The target was a lipocalin-like domain-containing protein from Flavobacteriales.

Target sequence: MKISATKIKTLQVLLLLTCSLLSLSCDNNQKRTEIKQELLTGSWKDTSPSALHFTLFNDGTARSDNMKTLLYKNWSVKGNQITFTVESIGNGTSSTDKITYIVEKLTDKEMVLRSGESIYKYKKK

Starting nanobody (VHH), numbered sequentially along the chain: QVQLQESGGGLVQAGGSLRLSCAAAGRTDGLLSMGWFRQAPGKEREFVGTMDWASGSTYYADSVKGRFIISRDNAKNTVYLQMNSLKPEDTAVYYCAALVINRALRQMHWYWGQGTQVTVSS

The predicted pose of the binder on its target:
Amino acid sequence: MKISATKIKTLQVLLLLTCSLLSLSCDNNQKRTEIKQELLTGSWKDTSPSALHFTLFNDGTARSDNMKTLLYKNWSVKGNQITFTVESIGNGTSSTDKITYIVEKLTDKEMVLRSGESIYKYKKK
Amino acid sequence: QVQLQESGGGLVQAGGSLRLSCAAAGRTDGLLSMGWFRQAPGKEREFVGTMDWASGSTYYADSVKGRFIISRDNAKNTVYLQMNSLKPEDTAVYYCAALVINRALRQMHWYWGQGTQVTVSS
Repeated sequence: MKISATKIKTLQVLLLLTCSLLSLSCDNNQKRTEIKQELLTGSWKDTSPSALHFTLFNDGTARSDNMKTLLYKNWSVKGNQITFTVESIGNGTSSTDKITYIVEKLTDKEMVLRSGESIYKYKKK
Repeated sequence: QVQLQESGGGLVQAGGSLRLSCAAAGRTDGLLSMGWFRQAPGKEREFVGTMDWASGSTYYADSVKGRFIISRDNAKNTVYLQMNSLKPEDTAVYYCAALVINRALRQMHWYWGQGTQVTVSS
């Protein structure tokens, strides 16, 4: 018994749409289901002298909260390291860099990041 | 790896002006920005303003916008803070800061001067 071509095309489009939505959701959920990611998401006040505040979203994106020329754009975790993608914005130009910190402390309220000999301390807002 | 030397602080009457300078020495390849922070007694260090080193674009805290001007001398790796219309609330230790990236190590560091005192009397 042959199903009509219209019904097959409709089912194929629906499957493709659901698979794409599920793939995006699975990718986001994989990034969000780790307990480490749950501790990292949220808004962080930098209590070190640098005073660079940022917000980490559960989809792996980031936002700088008080600096317009150095923007945290994305974040990811591997082992005990967090890597940020940062964008430096100048007049008519921009550049993108990846910066990796060692996570020395992480609680639901506090985070300590190390870069070489430098220590940066944060409290969750 | 980067040393910052500030100068130009002092005592000034309200409404007056001062110009601070800060020279960066050492390994300044990867210099992303230079700028100024300040710390008043009993308060946290606060952002004053920065300059993106590639473009010269500036960004200021709301409390100083329109009164303070950041400029530079690229040949000397020197940043300046022209402080105009000074108020007693501007009294603080002013710190030069430089943001330097090491792309090979994926590390980004802030470097700080020792600070220079600015006192604005009424």

All structures and binding changes below were predicted by computer, not measured.

## Variant 1: Asp52Lys, Arg106Gly, Trp110Phe

The binder's Asp52, in CDR2, grazed the target's Ile89 and Gly90. In CDR3, Arg106 lay against the target's Lys98 and Ile99 and made a backbone-to-backbone hydrogen bond with Thr100, while Trp110 contacted Ser50 and Leu52 and bonded through its backbone to Tyr120. Our model suggested that the three mutations together left recognition of the target about the same, so the parent sequence stayed.

Lys52 hydrogen-bonded to the target's Ser95 and Ser88 backbone, and Phe110 also reached Leu70. Gly106 kept only the backbone bond, and framework Arg45 lost the target's Pro49. Gains and losses may have cancelled.

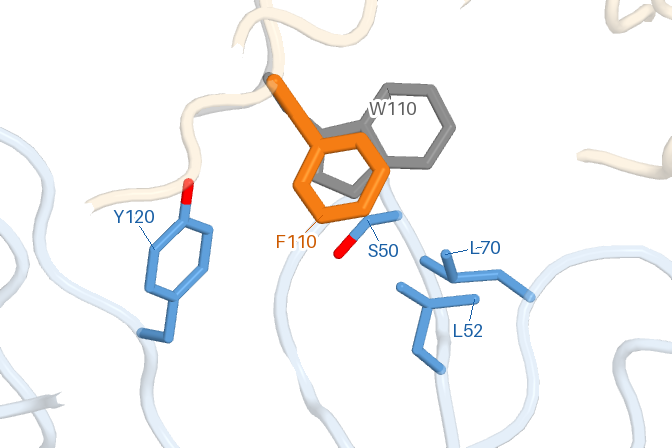
Trp110Phe beside the target's Ser50, Leu52, Leu70 and Tyr120, with the old side chain gray, the new one orange and target residues blue. These views use one predicted model apiece and draw its polar contacts as dashes; some don't hold up in repeat predictions, and the text doesn't count them.

## Variant 2: Arg103Asp

Arg103, in the binder's CDR3, formed a salt bridge with the target's Asp97. The predicted outcome was a large loss of affinity, and the mutation was dropped.

No reliable binding pose emerged. Reversing the charge probably replaced attraction with repulsion between carboxylates.

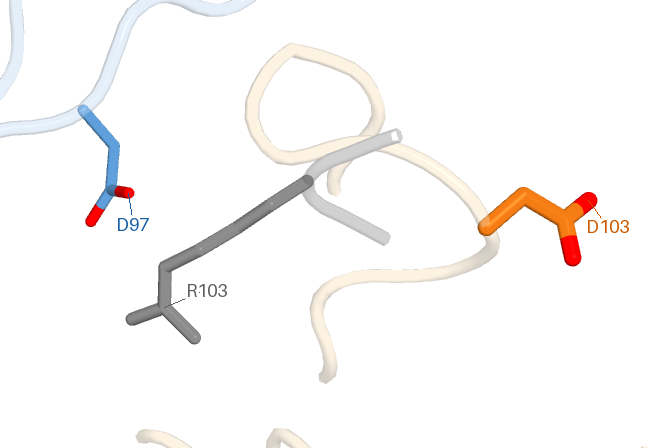
Arg103Asp near the target's Asp97, with the variant overlaid on the parent's pose.

## Variant 3: Arg106Trp

The binder's Arg106 rested on the target's Lys98 and Ile99 and paired with the Thr100 backbone. Under Arg106Trp, computed affinity held steady, and arginine was retained.

Tryptophan preserved those contacts and extended over the target's Thr83 and Thr100. Apparently the positive charge was dispensable and the extra surface added little.

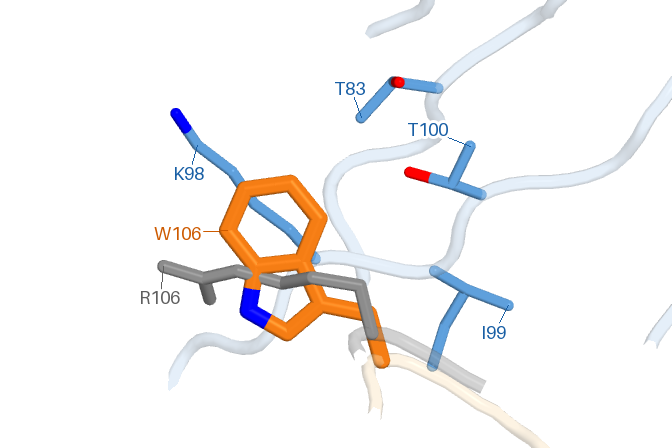
Arg106Trp with the target's Thr83, Lys98, Ile99 and Thr100.

## Variant 4: Tyr59Leu, Arg106Asp, Gln107Ala

The binder's CDR2 Tyr59 leaned on the target's Lys68 and Thr69. Arg106 lay along the target's Lys98–Thr100 strand, and Gln107 brushed Ile99, Ser115 and Gly116. The binder bearing these mutations was predicted to fall far short of the parent sequence and was discarded.

It had no dependable pose. Losing the aromatic ring or placing an acid near the target's Asp97 could have hurt, but the effects could not be separated.

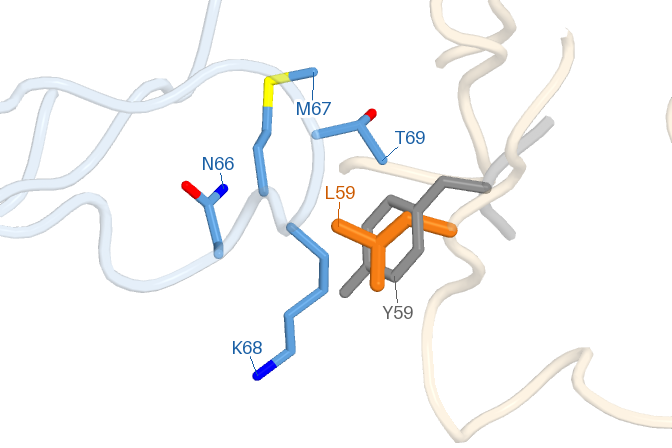
Tyr59Leu with the target's Asn66, Met67, Lys68 and Thr69.

## Variant 5: His109Asn

His109, in the binder's CDR3, touched the target's Ser115 and hydrogen-bonded to its backbone and to Ser118. With this mutation, modelled binding improved, and the variant became the parent sequence.

Asn109 bonded to the target's Ser115, Ser118 and now Tyr120, although the binder's Trp110 lost contact with Leu52. A compact amide that both donates and accepts hydrogen bonds likely fitted this hydroxyl-rich patch better.

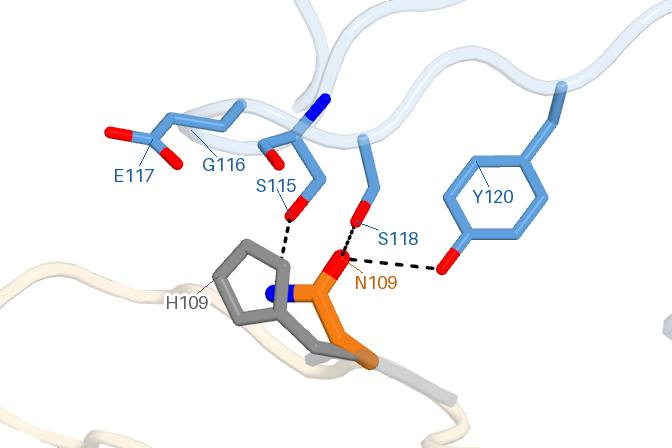
His109Asn with the target's Ser115–Ser118 stretch and Tyr120.

## Variant 6: Arg106Gly

The binder's Arg106 now contacted the target's Lys98 and Thr100, with the backbone bond intact. Arg106Gly was predicted to weaken the interaction and was not kept.

The backbone bond survived, but the side-chain packing vanished and the binder's Asn109 lost its bond to the target's Ser115. Glycine may have loosened CDR3, a cost that the accompanying mutations could have masked in variant 1.

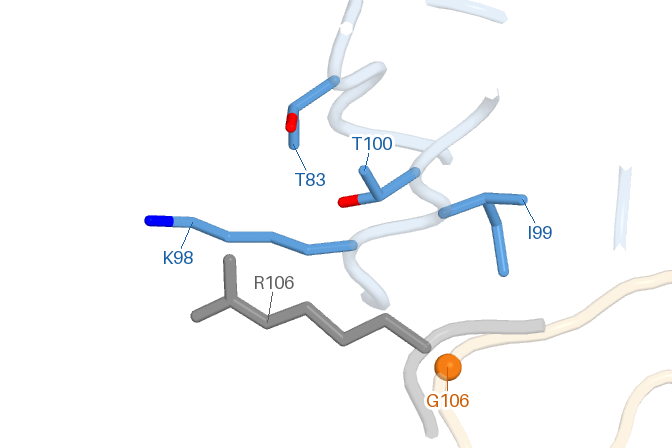
Arg106Gly with the target's Thr83, Lys98, Ile99 and Thr100.

## Variant 7: Leu32Asn

Leu32, in the binder's CDR1, only skimmed the target's Ser88. Our model suggested that Leu32Asn enhanced recognition, and it joined His109Asn in the parent sequence.

Asn32 hydrogen-bonded to that serine, probably giving its hydroxyl a partner that leucine could not supply. In CDR3, the Met108 backbone gained a bond to the target's Ser115 and Trp110 regained Leu52, while Ile101 lost Ile99.

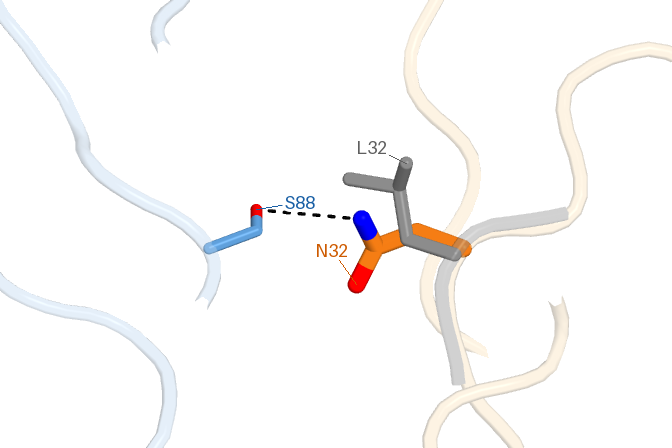
Leu32Asn beside the target's Ser88.

## Variant 8: Ser55Asp

The binder's Ser55, in CDR2, by now made only glancing contact with the target's Gly90 and Asn91. The prediction was essentially no change in affinity, so the parent sequence stood.

Asp55 hydrogen-bonded to the target's Thr93 and Asn91 backbone. The cost of stripping water from a carboxylate may have offset these bonds.

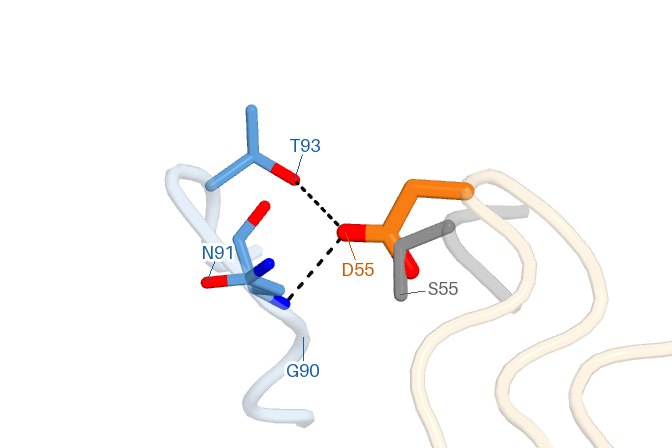
Ser55Asp with the target's Gly90, Asn91 and Thr93.

## Variant 9: Ser55Ala, Tyr59His, Leu99Gln

The binder's Ser55 grazed the target's Gly90 and Asn91, Tyr59 rested on Lys68 and Thr69, and CDR3 Leu99 met Leu70. Under these mutations, predicted affinity went down sharply, and none was carried forward.

The model found no convincing pose. A polar glutamine facing the target's Leu70 was one plausible cause, though the CDR2 changes could also have contributed.

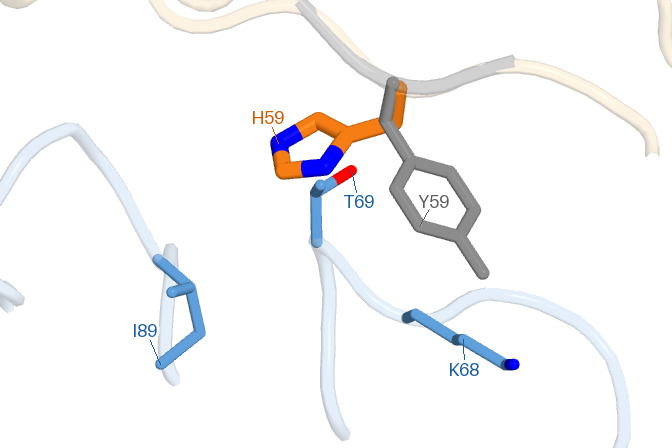
Tyr59His near the target's Lys68, Thr69 and Ile89, with the variant overlaid on the parent's pose.

## Variant 10: Arg103Tyr, Met108Tyr, Trp110Asn

In the binder's CDR3, Arg103 paired with the target's Asp97. Met108 contacted the target's Leu70, Tyr72 and Ile99 and bonded to Ser115, while Trp110 covered Ser50, Leu52 and Tyr120. The binder bearing these mutations underperformed the parent sequence in the model and was set aside.

It bound in a different pose. Tyr103 lay on the target's Ser88, Tyr108 on Leu52, Leu70 and Ile99, and Asn110 on Pro49, Ser50 and Tyr120. The new arrangement seemingly did not make up for the lost salt bridge and tryptophan packing.

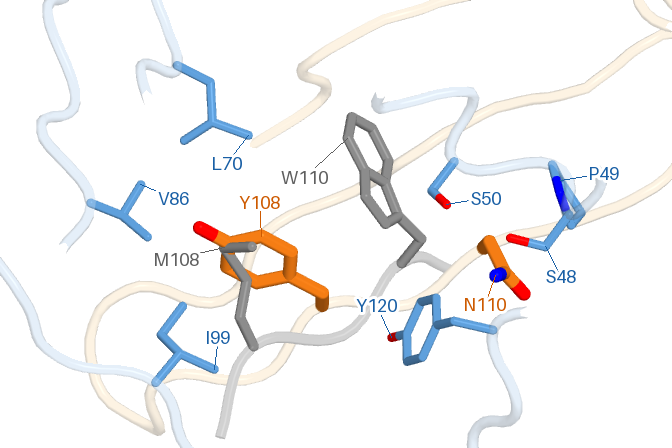
Met108Tyr and Trp110Asn with target residues including Pro49, Ser50, Leu70, Ile99 and Tyr120.

## Variant 11: Arg106Ile

The binder's Arg106 touched the target's Lys98 and bonded to the Thr100 backbone. With isoleucine there, modelled binding suffered badly, so arginine stayed.

Ile106 kept both contacts and added the target's Ile99. The contacts did not explain the loss.

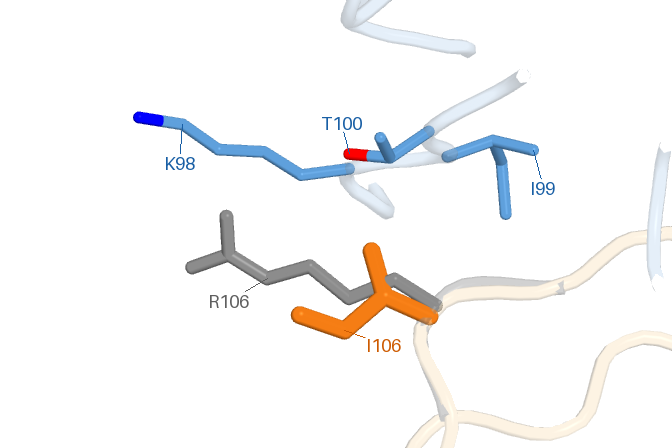
Arg106Ile with the target's Lys98, Ile99 and Thr100.

## Variant 12: Asp52Asn, Ala54Ser, Ser55Asp

In the binder's CDR2, Asp52 sat against the target's Gly90, Ala54 had no stable contact, and Ser55 brushed Gly90 and Asn91. Together, the mutations were predicted to strengthen the interaction, and all three entered the parent sequence.

Asn52 hydrogen-bonded to the target's Ile89 backbone, and Asp55 lay against Gly90 and bonded to Thr93 and the Asn91 backbone. Ser54 still had no lasting partner, while framework Phe37 gained the target's Ser50. Since Ser55Asp alone had been neutral, the gain apparently needed at least one of the other mutations. Neutralizing position 52 may have made room for a charge at 55.

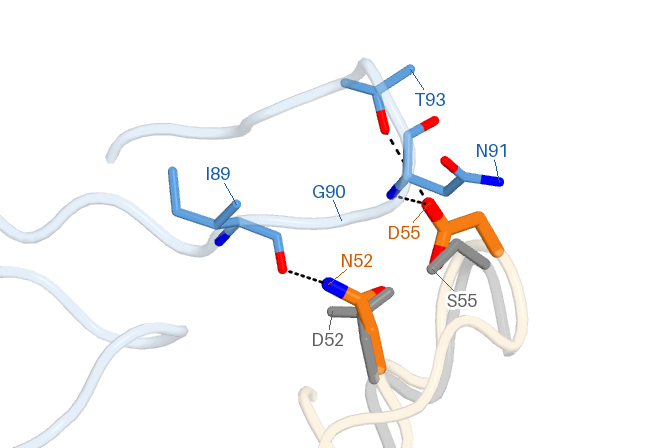
Ser55Asp and Asp52Asn with the target's Ile89, Gly90, Asn91 and Thr93.

## Variant 13: Thr50Arg, Asp55Gly, Leu99Arg

The binder's CDR2 Thr50 grazed the target's Thr69, Asp55 bonded to Asn91 and Thr93, and Leu99 contacted Leu70. Our model suggested that these mutations severely hindered recognition, and they were dropped.

No trustworthy pose was found. Bulky, charged arginines near the target's Thr69 and Leu70 may have fitted poorly, and glycine could not supply the aspartate's side-chain bonds. No single cause was isolated.

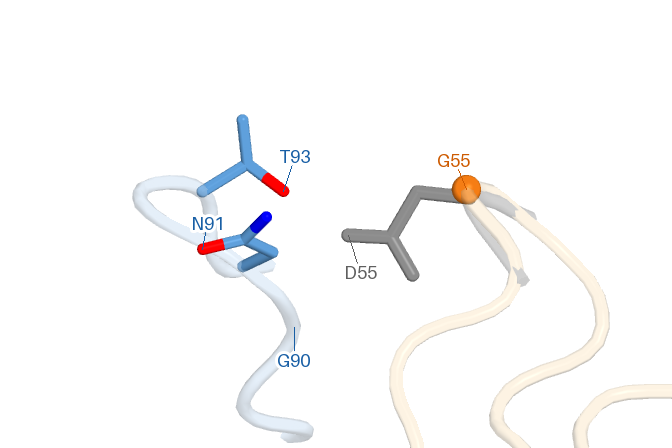
Asp55Gly near the target's Gly90, Asn91 and Thr93, with the variant overlaid on the parent's pose.

## Variant 14: Asn52Glu, Ser57Thr, Arg103Phe

The binder's Asn52 and Ser57, both in CDR2, bonded to the backbone of the target's Ile89 and Asn91, respectively, and Arg103 paired with Asp97. The predicted outcome was little change in affinity, and the parent sequence was kept.

The pose shifted. Glu52 bonded to the target's Lys68 and Thr69, Ser54 bonded to Thr69, Thr57 touched Lys68, and Phe103 lay over Val86, Asp97 and Ile99. Framework contacts rearranged, and the binder's Asn32 lost the target's Ser88. The new contacts apparently compensated for the old, so the salt bridge was not indispensable.

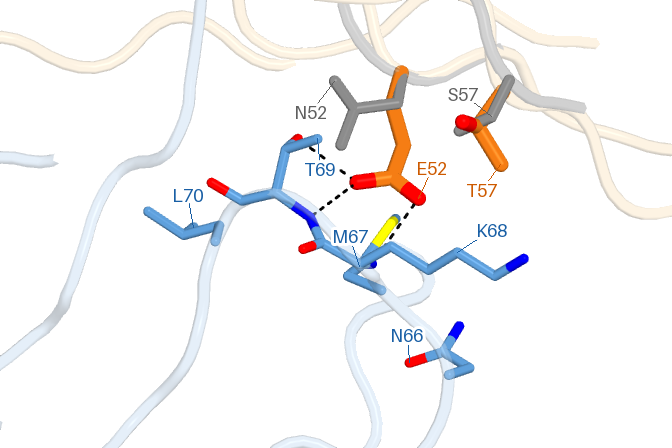
Asn52Glu and Ser57Thr with the target's Asn66–Leu70 stretch, with the parent overlaid on the new pose.

## Variant 15: Ser57Asn

The binder's Ser57 touched the target's Asn91 and hydrogen-bonded to its backbone. Under Ser57Asn, computed affinity went down, and serine was retained.

Asn57 contacted the target's Gly90 and Asn91 without that bond, and the binder's Phe37 lost Ser50. In this pose, the short hydroxyl probably reached the backbone at a better angle than the amide could.

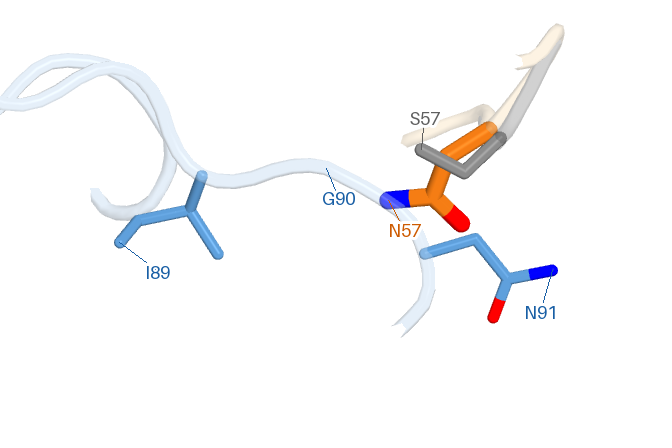
Ser57Asn with the target's Ile89, Gly90 and Asn91.

## Final design

Variant 12 was the best overall, carrying Leu32Asn, Asp52Asn, Ala54Ser, Ser55Asp and His109Asn. It was predicted to bind far better than the starting nanobody, with a confidently modelled interface.

Final sequence: QVQLQESGGGLVQAGGSLRLSCAAAGRTDGLNSMGWFRQAPGKEREFVGTMNWSDGSTYYADSVKGRFIISRDNAKNTVYLQMNSLKPEDTAVYYCAALVINRALRQMNWYWGQGTQVTVSS

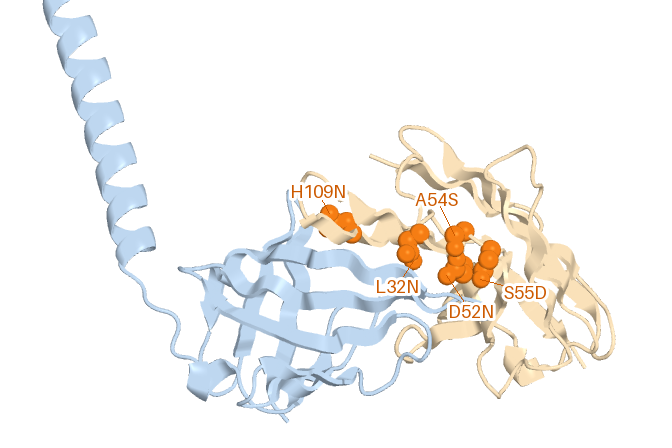
The final complex, with the target pale blue, the binder pale orange and side chains that differ from the start as orange spheres.

The predictions favored compact hydrogen-bonding side chains at the target's polar patches. The clearest cases were the binder's Asn109 facing Ser115, Ser118 and Tyr120, and Asn32 facing Ser88. Along the target's Ile89–Thr93 stretch, they favored Ser57 and the combination of Asn52, Ser54 and Asp55.

The binder's nonpolar contacts came from Leu99 and Met108 at the target's Leu70, Trp110 at Ser50 and Leu52, and Tyr59 at Lys68 and Thr69. These positions were changed only in combinations, so their individual needs remained uncertain. Framework Phe37, Arg45, Phe47 and Trp112, never mutated, covered the target's Pro49, Ser50 and Met67. Arginine suited binder position 103 opposite the target's Asp97, and arginine or tryptophan suited 106 beside the backbone pairing with Thr100.

The predictions argued against aspartate at binder position 103, isoleucine or a lone glycine substitution at 106, and asparagine at 57. More tentatively, they also disfavored polar or charged residues at 99 and replacing Tyr59.